The target is a metal dependent phosphohydrolase from Thermodesulfobacteriota.

Target sequence: MTYQERKGQLVKALADFFEQDYRRIGHAIEVLQEAEKLLTEHPGADAEVLLASALLHDVGIKPSEERLGYNNGQTQEELGPPVASRILQHCGFTSCKIPLVAAIIGNHHSPSRIAAVELEILKQADRVVNRRSA

Starting binder sequence: MKYRLTIEDEEHILEMTPVAEGQWKAYDPEENITYHAVLQNSPRYGLAIYLPIVNSKLEPSVQAEEVLEDGLKGRLGYDGEDELHDAIFERIE

This is the structural model for those sequences.
Amino acid sequence: MTYQERKGQLVKALADFFEQDYRRIGHAIEVLQEAEKLLTEHPGADAEVLLASALLHDVGIKPSEERLGYNNGQTQEELGPPVASRILQHCGFTSCKIPLVAAIIGNHHSPSRIAAVELEILKQADRVVNRRSA
Amino acid sequence: MKYRLTIEDEEHILEMTPVAEGQWKAYDPEENITYHAVLQNSPRYGLAIYLPIVNSKLEPSVQAEEVLEDGLKGRLGYDGEDELHDAIFERIE
């Protein structure tokens, strides 16, 4: 499956997951766009891992709000990885890469605990997008 | 009730008003900053006080390394940033 085919598949999965939450769908797409720009500066980064991480990094928001009535970085890091893993499994994502995507999502709000260039790209992309709306 | 948030050597006095279980409006009159404080205790992260700033994207939190009688001591970090600061969050009434 090509990168563009995977991107289309995951964008559809993201949209199906968030339904009418267009703000969060839009945010995820903007973060991916910034991450893709940064990817050219990091030749060791895995484009497929980054693609999935960027599109799915906020999926923990939905169970956080449904179960707790609020969300923050800790609740997203706790609840997001299992959700992202299930979405990726359902999409037939490269199975050996799913644990890394889940770990990245589980660390994207807190100080880095894993040595993954894709995590640092995601954090930088997310900061750039969030600064635009500040 | 009043709390003191100490970040490194800087002290901030917060006027805490309960709004729900484990949640407070926390107002800093000197800086004119309002936080929506959330006390969390999770299996993954342990005890923390989240202090998102109202009308801002900034979300500082203090992760407890030590539980005090009326507070916690540990490190303060901002969401998505790696830098940590020594912090104490304690009731002073």

Every structure and outcome here is a computational prediction, and none has been checked by experiment.

The first round changes binder Tyr50 to Ile, and predicted affinity rises. On its strand, the tyrosine lies against target Asn72 and hydrogen bonds to the Gly73 backbone. Isoleucine rests against both Asn72 and Gln74, while binder Glu59 now meets Asn72 and takes over the Gly73 bond. The smaller side chain may make room for that glutamate. This variant becomes the template, the design on which further replacements are made.

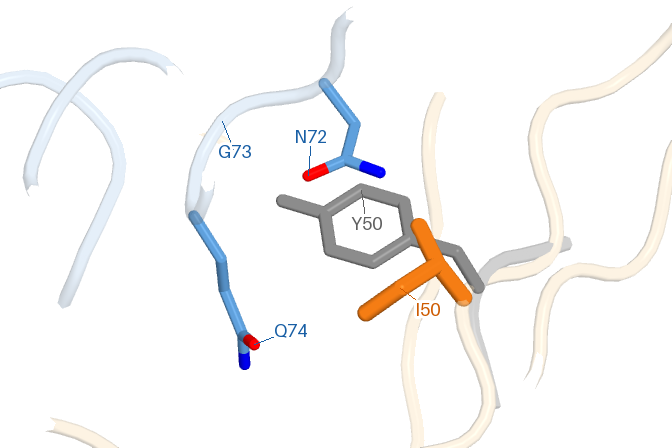
Binder Tyr50 to Ile, with the old side chain gray, the new one orange, and target Asn72, Gly73 and Gln74 blue. Dashes in these pictures mark polar contacts in a single prediction; the text follows the consensus of the predictions, so the two can differ.

Next, binder Ala48 to Ser and Ile50 to Thr together are predicted to be very damaging. In the template, Ala48 grazes target Gln74, beside the surface Ile50 covers. The variant cannot be placed reliably on the target. Added polarity may suit this patch poorly, but neither replacement can be blamed alone.

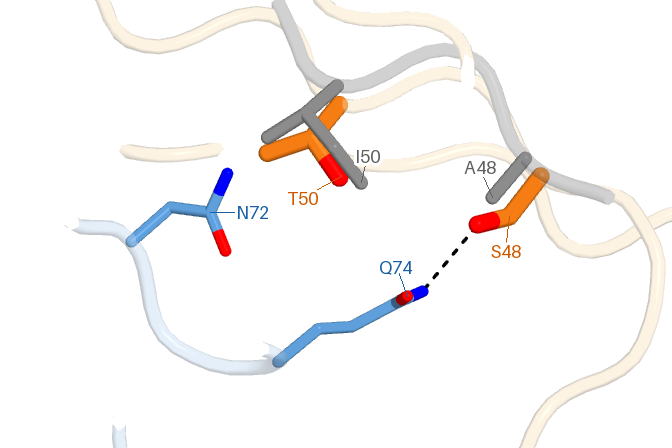
Binder Ala48 to Ser and Ile50 to Thr, beside target Asn72 and Gln74.

With Asp79 to Ser, in a loop, the binder is predicted to bind better. Serine keeps the aspartate's hydrogen bond to target His109 but loses its packing there, and some contacts elsewhere also lapse, so the contacts do not explain the gain. Ser79 joins the template.

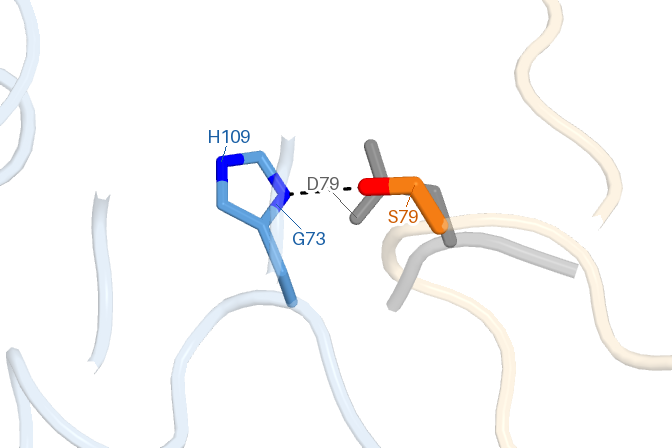
Binder Asp79 to Ser, with target Gly73 and His109.

In the same binder loop, Glu81 to Leu makes predicted affinity fall steeply. The glutamate only brushes target Pro111, Arg127 and Arg131 in the template, though it forms a salt bridge with Arg127 in the starting design. Leucine yields no dependable complex, perhaps because the nearby arginines favor a negative charge.

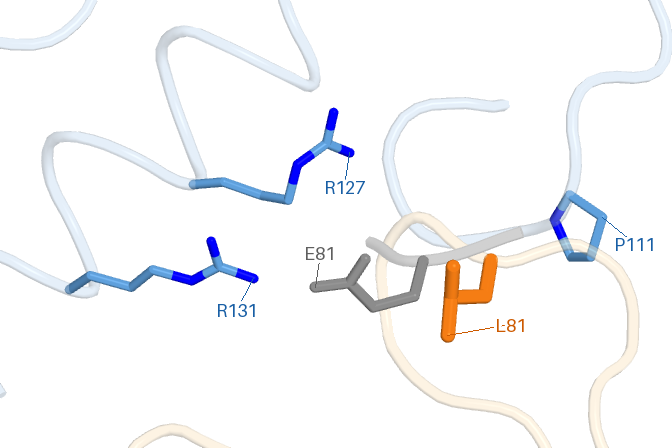
Binder Glu81 to Leu, overlaid on the template near target Pro111, Arg127 and Arg131.

Changing its neighbor, Asp82 to Leu, is expected to give a much weaker binder. The aspartate hydrogen bonds to the backbone of target Ser112 and pairs with Lys123, which seems to outweigh the like charge of nearby Glu120. A leucine side chain can make neither bond, and the variant's position is uncertain.

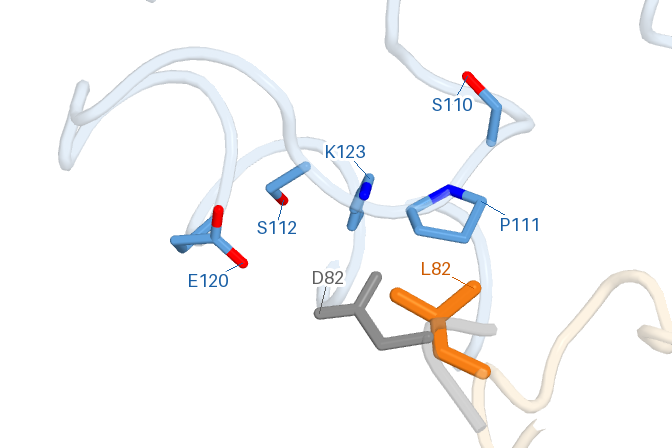
Binder Asp82 to Leu, overlaid on the template near target Ser112, Glu120 and Lys123.

Binder Glu59 to Tyr is far inferior by the score. This loop glutamate sits against target Asn72 and bonds to the Gly73 backbone. A bulky ring may not fit there, although no trustworthy arrangement emerges to show it.

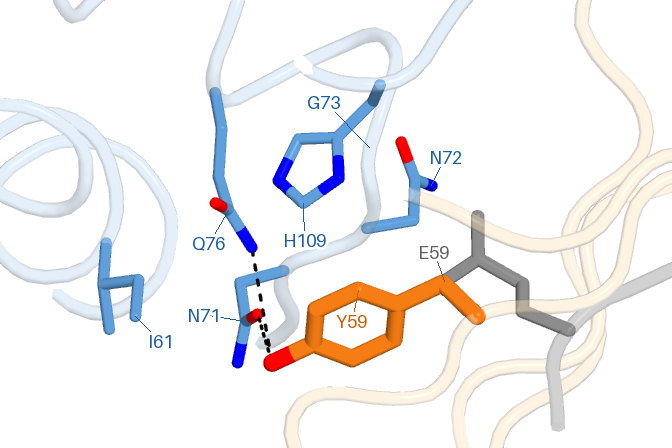
Binder Glu59 to Tyr, among target residues including Asn71, Asn72 and Gly73.

A round pairing Ile50 to Ser with Ser79 to Asp gives a binder predicted to bind much worse. It removes the isoleucine covering target Asn72 and Gln74 and returns a charge beside target His109, leaving no clear binding mode. Earlier designs dock with Asp79, which suggests that Ser50 contributes to the loss.

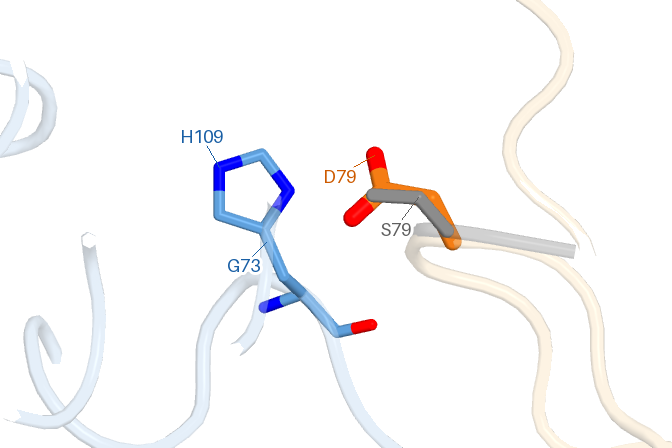
Binder Ser79 to Asp, with target Gly73 and His109.

Predicted affinity also falls sharply for binder Val38 to Ser combined with Glu59 to His. The strand valine normally leans on target Tyr70, and the glutamate holds Asn72 and Gly73. With no credible complex, the cost of losing a nonpolar contact cannot be separated from that of losing the glutamate.

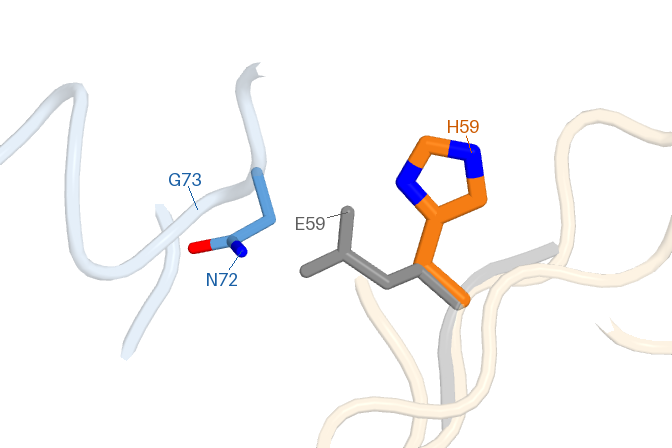
Binder Glu59 to His, overlaid on the template near target Asn72 and Gly73.

Made alone, binder Glu59 to Asn is predicted to be highly damaging. Asparagine can hydrogen bond, yet the variant finds no convincing placement. The contacts with target Asn72 and Gly73 may require glutamate's particular reach and charge, which tyrosine and histidine also fail to match.

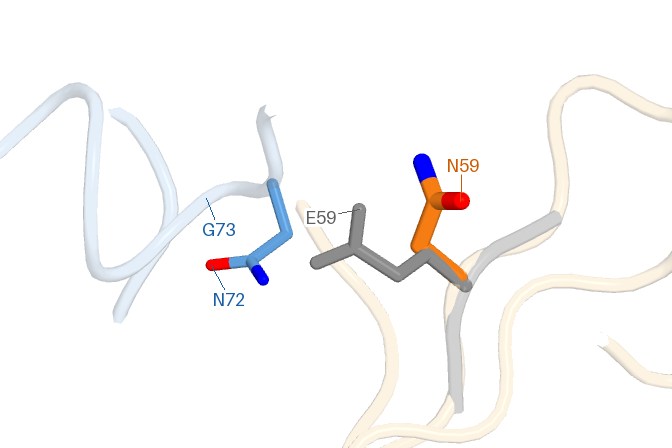
Binder Glu59 to Asn, superimposed on the template beside target Asn72 and Gly73.

The variant with Tyr45 to Met is expected to be a far weaker binder. From its binder strand, the tyrosine lies across target Gln74 and Glu77 and hydrogen bonds to the latter. Flexible methionine has neither ring nor hydroxyl, and its unresolved complex cannot tell us which matters.

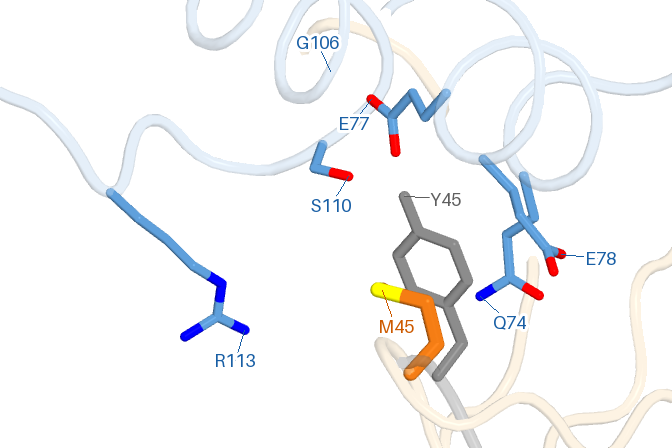
Binder Tyr45 to Met, near target Gln74, Glu77 and Glu78.

On another binder strand, Gln23 to Gly is far inferior by the score. The glutamine rests on target Tyr70, whereas the glycine variant has no reliable docking. Glycine removes the contacting side chain and may also loosen the strand.

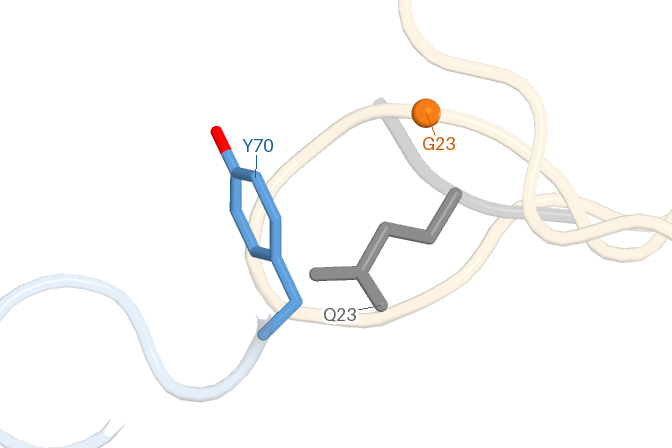
Binder Gln23 to Gly, beside target Tyr70.

The next round combines binder Tyr45 to Phe with Lys57 to Tyr, and predicted affinity rises greatly. Phe45 gives up the hydrogen bond to target Glu77 but covers Glu78 as well as Gln74 and Glu77, suggesting that the ring is what methionine lacks. In a loop, Lys57 only skims target Asn130 and Ser133, while Tyr57 settles against Asn130, Arg131 and Ala134. Binder Gln63 also gains a hydrogen bond to target Gln74, and binder Ser79 now presses against target His109. Broader packing plausibly helps, though neither replacement can take sole credit. Both enter the template.

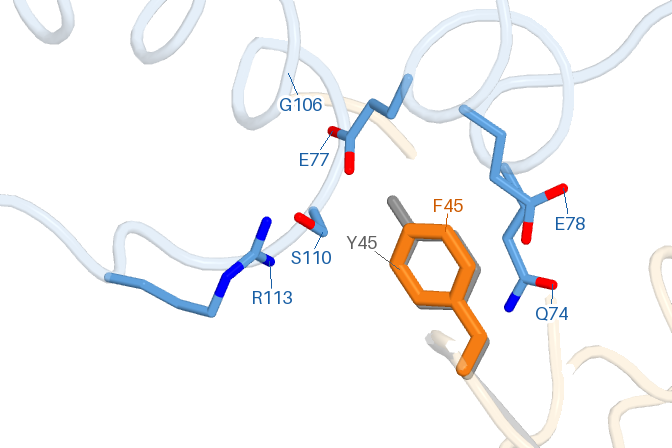
Binder Tyr45 to Phe, near target Gln74, Glu77 and Glu78.

With Gln23 to Arg, the binder is predicted to bind far worse. Glutamine still touches target Tyr70 in the template, but arginine gives no well-defined complex. Since glycine also fares badly, the site may prefer a neutral side chain of moderate size.

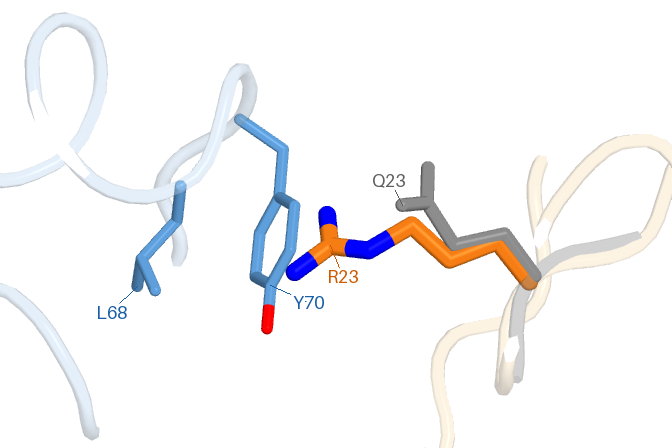
Binder Gln23 to Arg, overlaid on the template near target Leu68 and Tyr70.

Lengthening binder Asp82 to Glu makes predicted affinity fall. Glutamate keeps the contacts with target Pro111, the Ser112 backbone and Lys123, and adds packing and hydrogen bonding at Ser112. Elsewhere, binder Arg44 gains a salt bridge to target Glu77, while binder Gln23 leaves target Tyr70. The local contacts do not explain the loss, though keeping the charge costs less than leucine does.

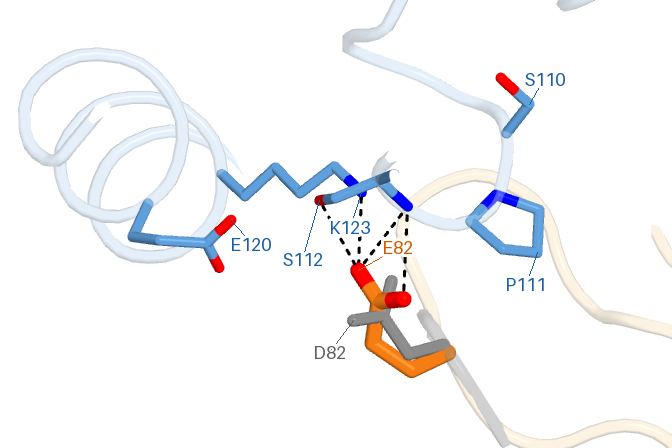
Binder Asp82 to Glu, with target Pro111, Ser112, Glu120 and Lys123.

Binder Ser79 to Asp, now on its own, is predicted to be damaging. Both residues touch and hydrogen bond to target His109, but aspartate brings its charge near target Asp126. Binder Gly80 loses its backbone bond to target Arg127, and binder Asp82 parts from target Pro111 and Lys123. Repulsion may displace the loop, which would also fit serine's earlier advantage.

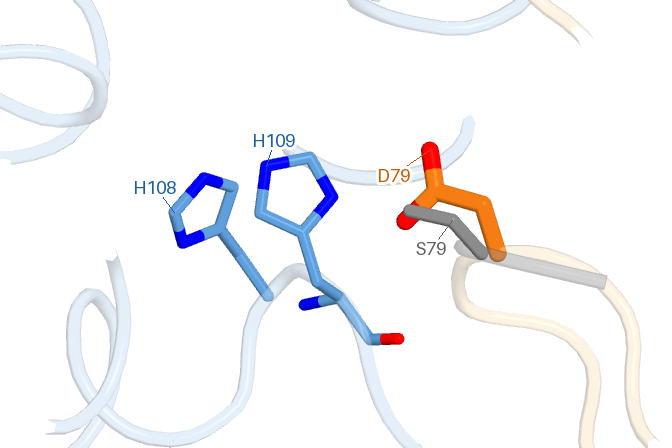
Binder Ser79 to Asp, beside target His108 and His109.

His36 to Met, on a binder strand, is expected to produce a much weaker binder. Histidine has only a glancing contact with target Tyr70, and methionine has no consistent partner. However, binder Gln23, Gln63 and Asp82 lose contact with target Tyr70, Gln74 and Pro111, respectively, so the effect may be indirect.

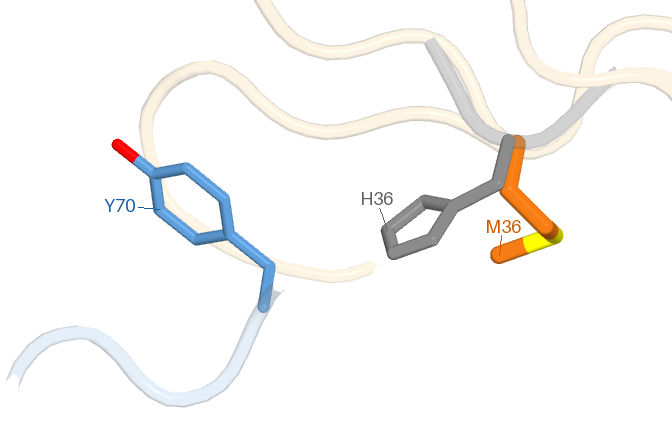
Binder His36 to Met, near target Tyr70.

For binder Gln40 to Tyr, predicted affinity falls a long way. This strand glutamine hydrogen bonds to target Asn72 and Gln74. A large, rigid ring probably cannot reproduce that bridging geometry, and the variant cannot be positioned with confidence.

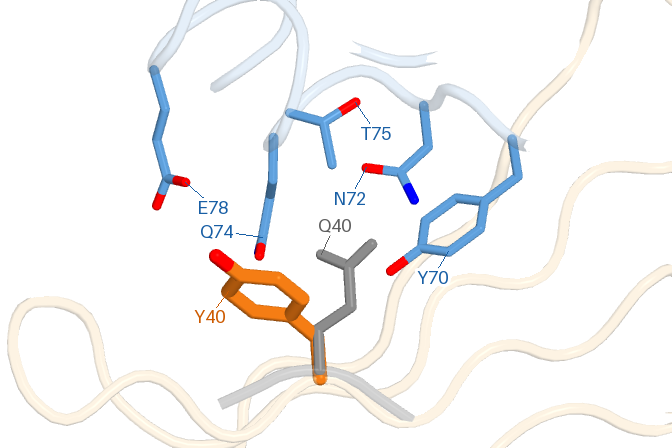
Binder Gln40 to Tyr, overlaid on the template near target Tyr70, Asn72 and Gln74.

Trimming binder Ser79 to Gly is inferior by the score. Serine's hydrogen bond and packing with target His109 give way to faint contact with His109, Ser110 and Pro111. The backbone of binder Gly80 switches from target Arg127 to Lys123, and binder Asp82 leaves target Pro111. Serine seems to anchor the loop without the burden of a charge.

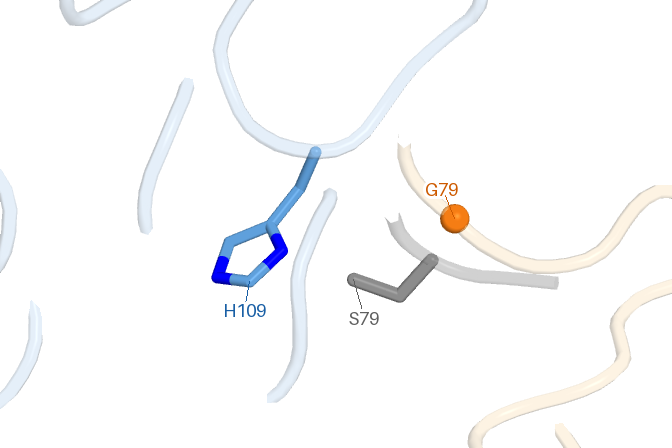
Binder Ser79 to Gly, beside target His109.

Binder Phe45 to Lys is predicted to be severely damaging. The ring spans target Gln74, Glu77 and Glu78. Lysine still meets Gln74, forms a salt bridge with Glu77 and hydrogen bonds to Ser110, but it approaches the positive target Arg113, and the binder shifts. The new polar contacts apparently cannot make up for the lost aromatic surface.

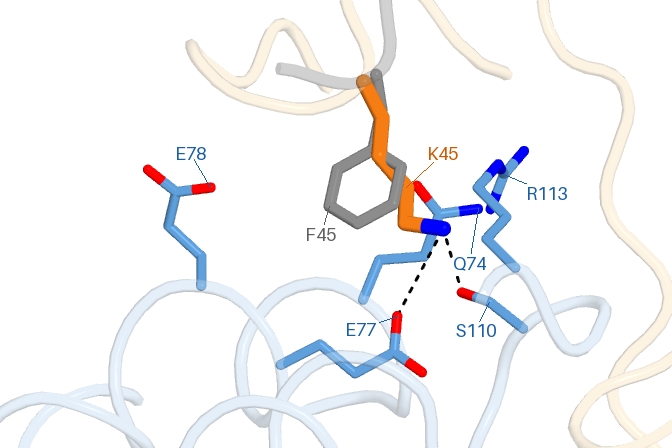
Binder Phe45 to Lys, with target Gln74, Glu77, Glu78, Ser110 and Arg113.

The best design overall carries Tyr45 to Phe, Tyr50 to Ile, Lys57 to Tyr and Asp79 to Ser. It is predicted to bind far better than the start, through a confidently modelled interface.

Final binder sequence: MKYRLTIEDEEHILEMTPVAEGQWKAYDPEENITYHAVLQNSPRFGLAIILPIVNSYLEPSVQAEEVLEDGLKGRLGYSGEDELHDAIFERIE

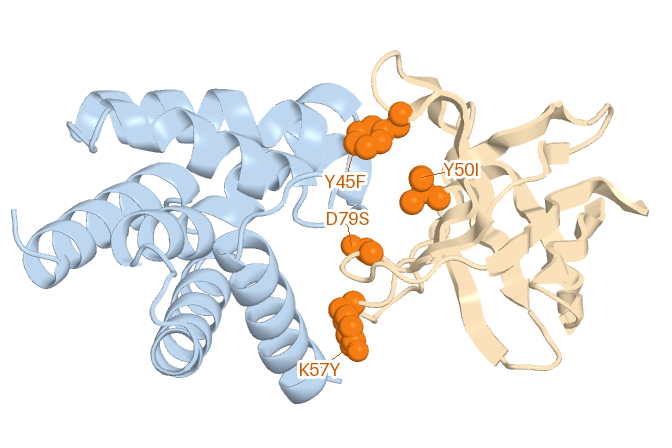
The whole final complex, with the target pale blue, the binder pale orange and the side chains that differ from the start as orange spheres.

Along the target stretch from Tyr70 to Glu78, the predictions favor close packing combined with well-placed hydrogen bonds. The binder packs through an aromatic ring at 45, a branched nonpolar Ile50, and Gln23 and Val38 against target Tyr70. Binder Gln40, Ser42, Glu59 and Gln63 supply hydrogen bonds, and Arg44 reaches the target backbone. Binder Tyr57, favored together with Phe45, extends the packing to the target's C-terminal end.

Around target His109, Lys123 and Arg127, the predictions favor a polar binder loop: a small, neutral Ser79, backbone bonds from Gly80, and acids at 81 and 82 facing the target's positive charges, with the shorter aspartate preferred at 82.

In the binder, they disfavor leucine in place of either acid, aspartate or glycine at 79, flexible chains at 45, and probably small polar residues at 50. They also favor keeping Gln23, His36, Gln40 and Glu59, where every replacement tried comes with a large fall in predicted affinity.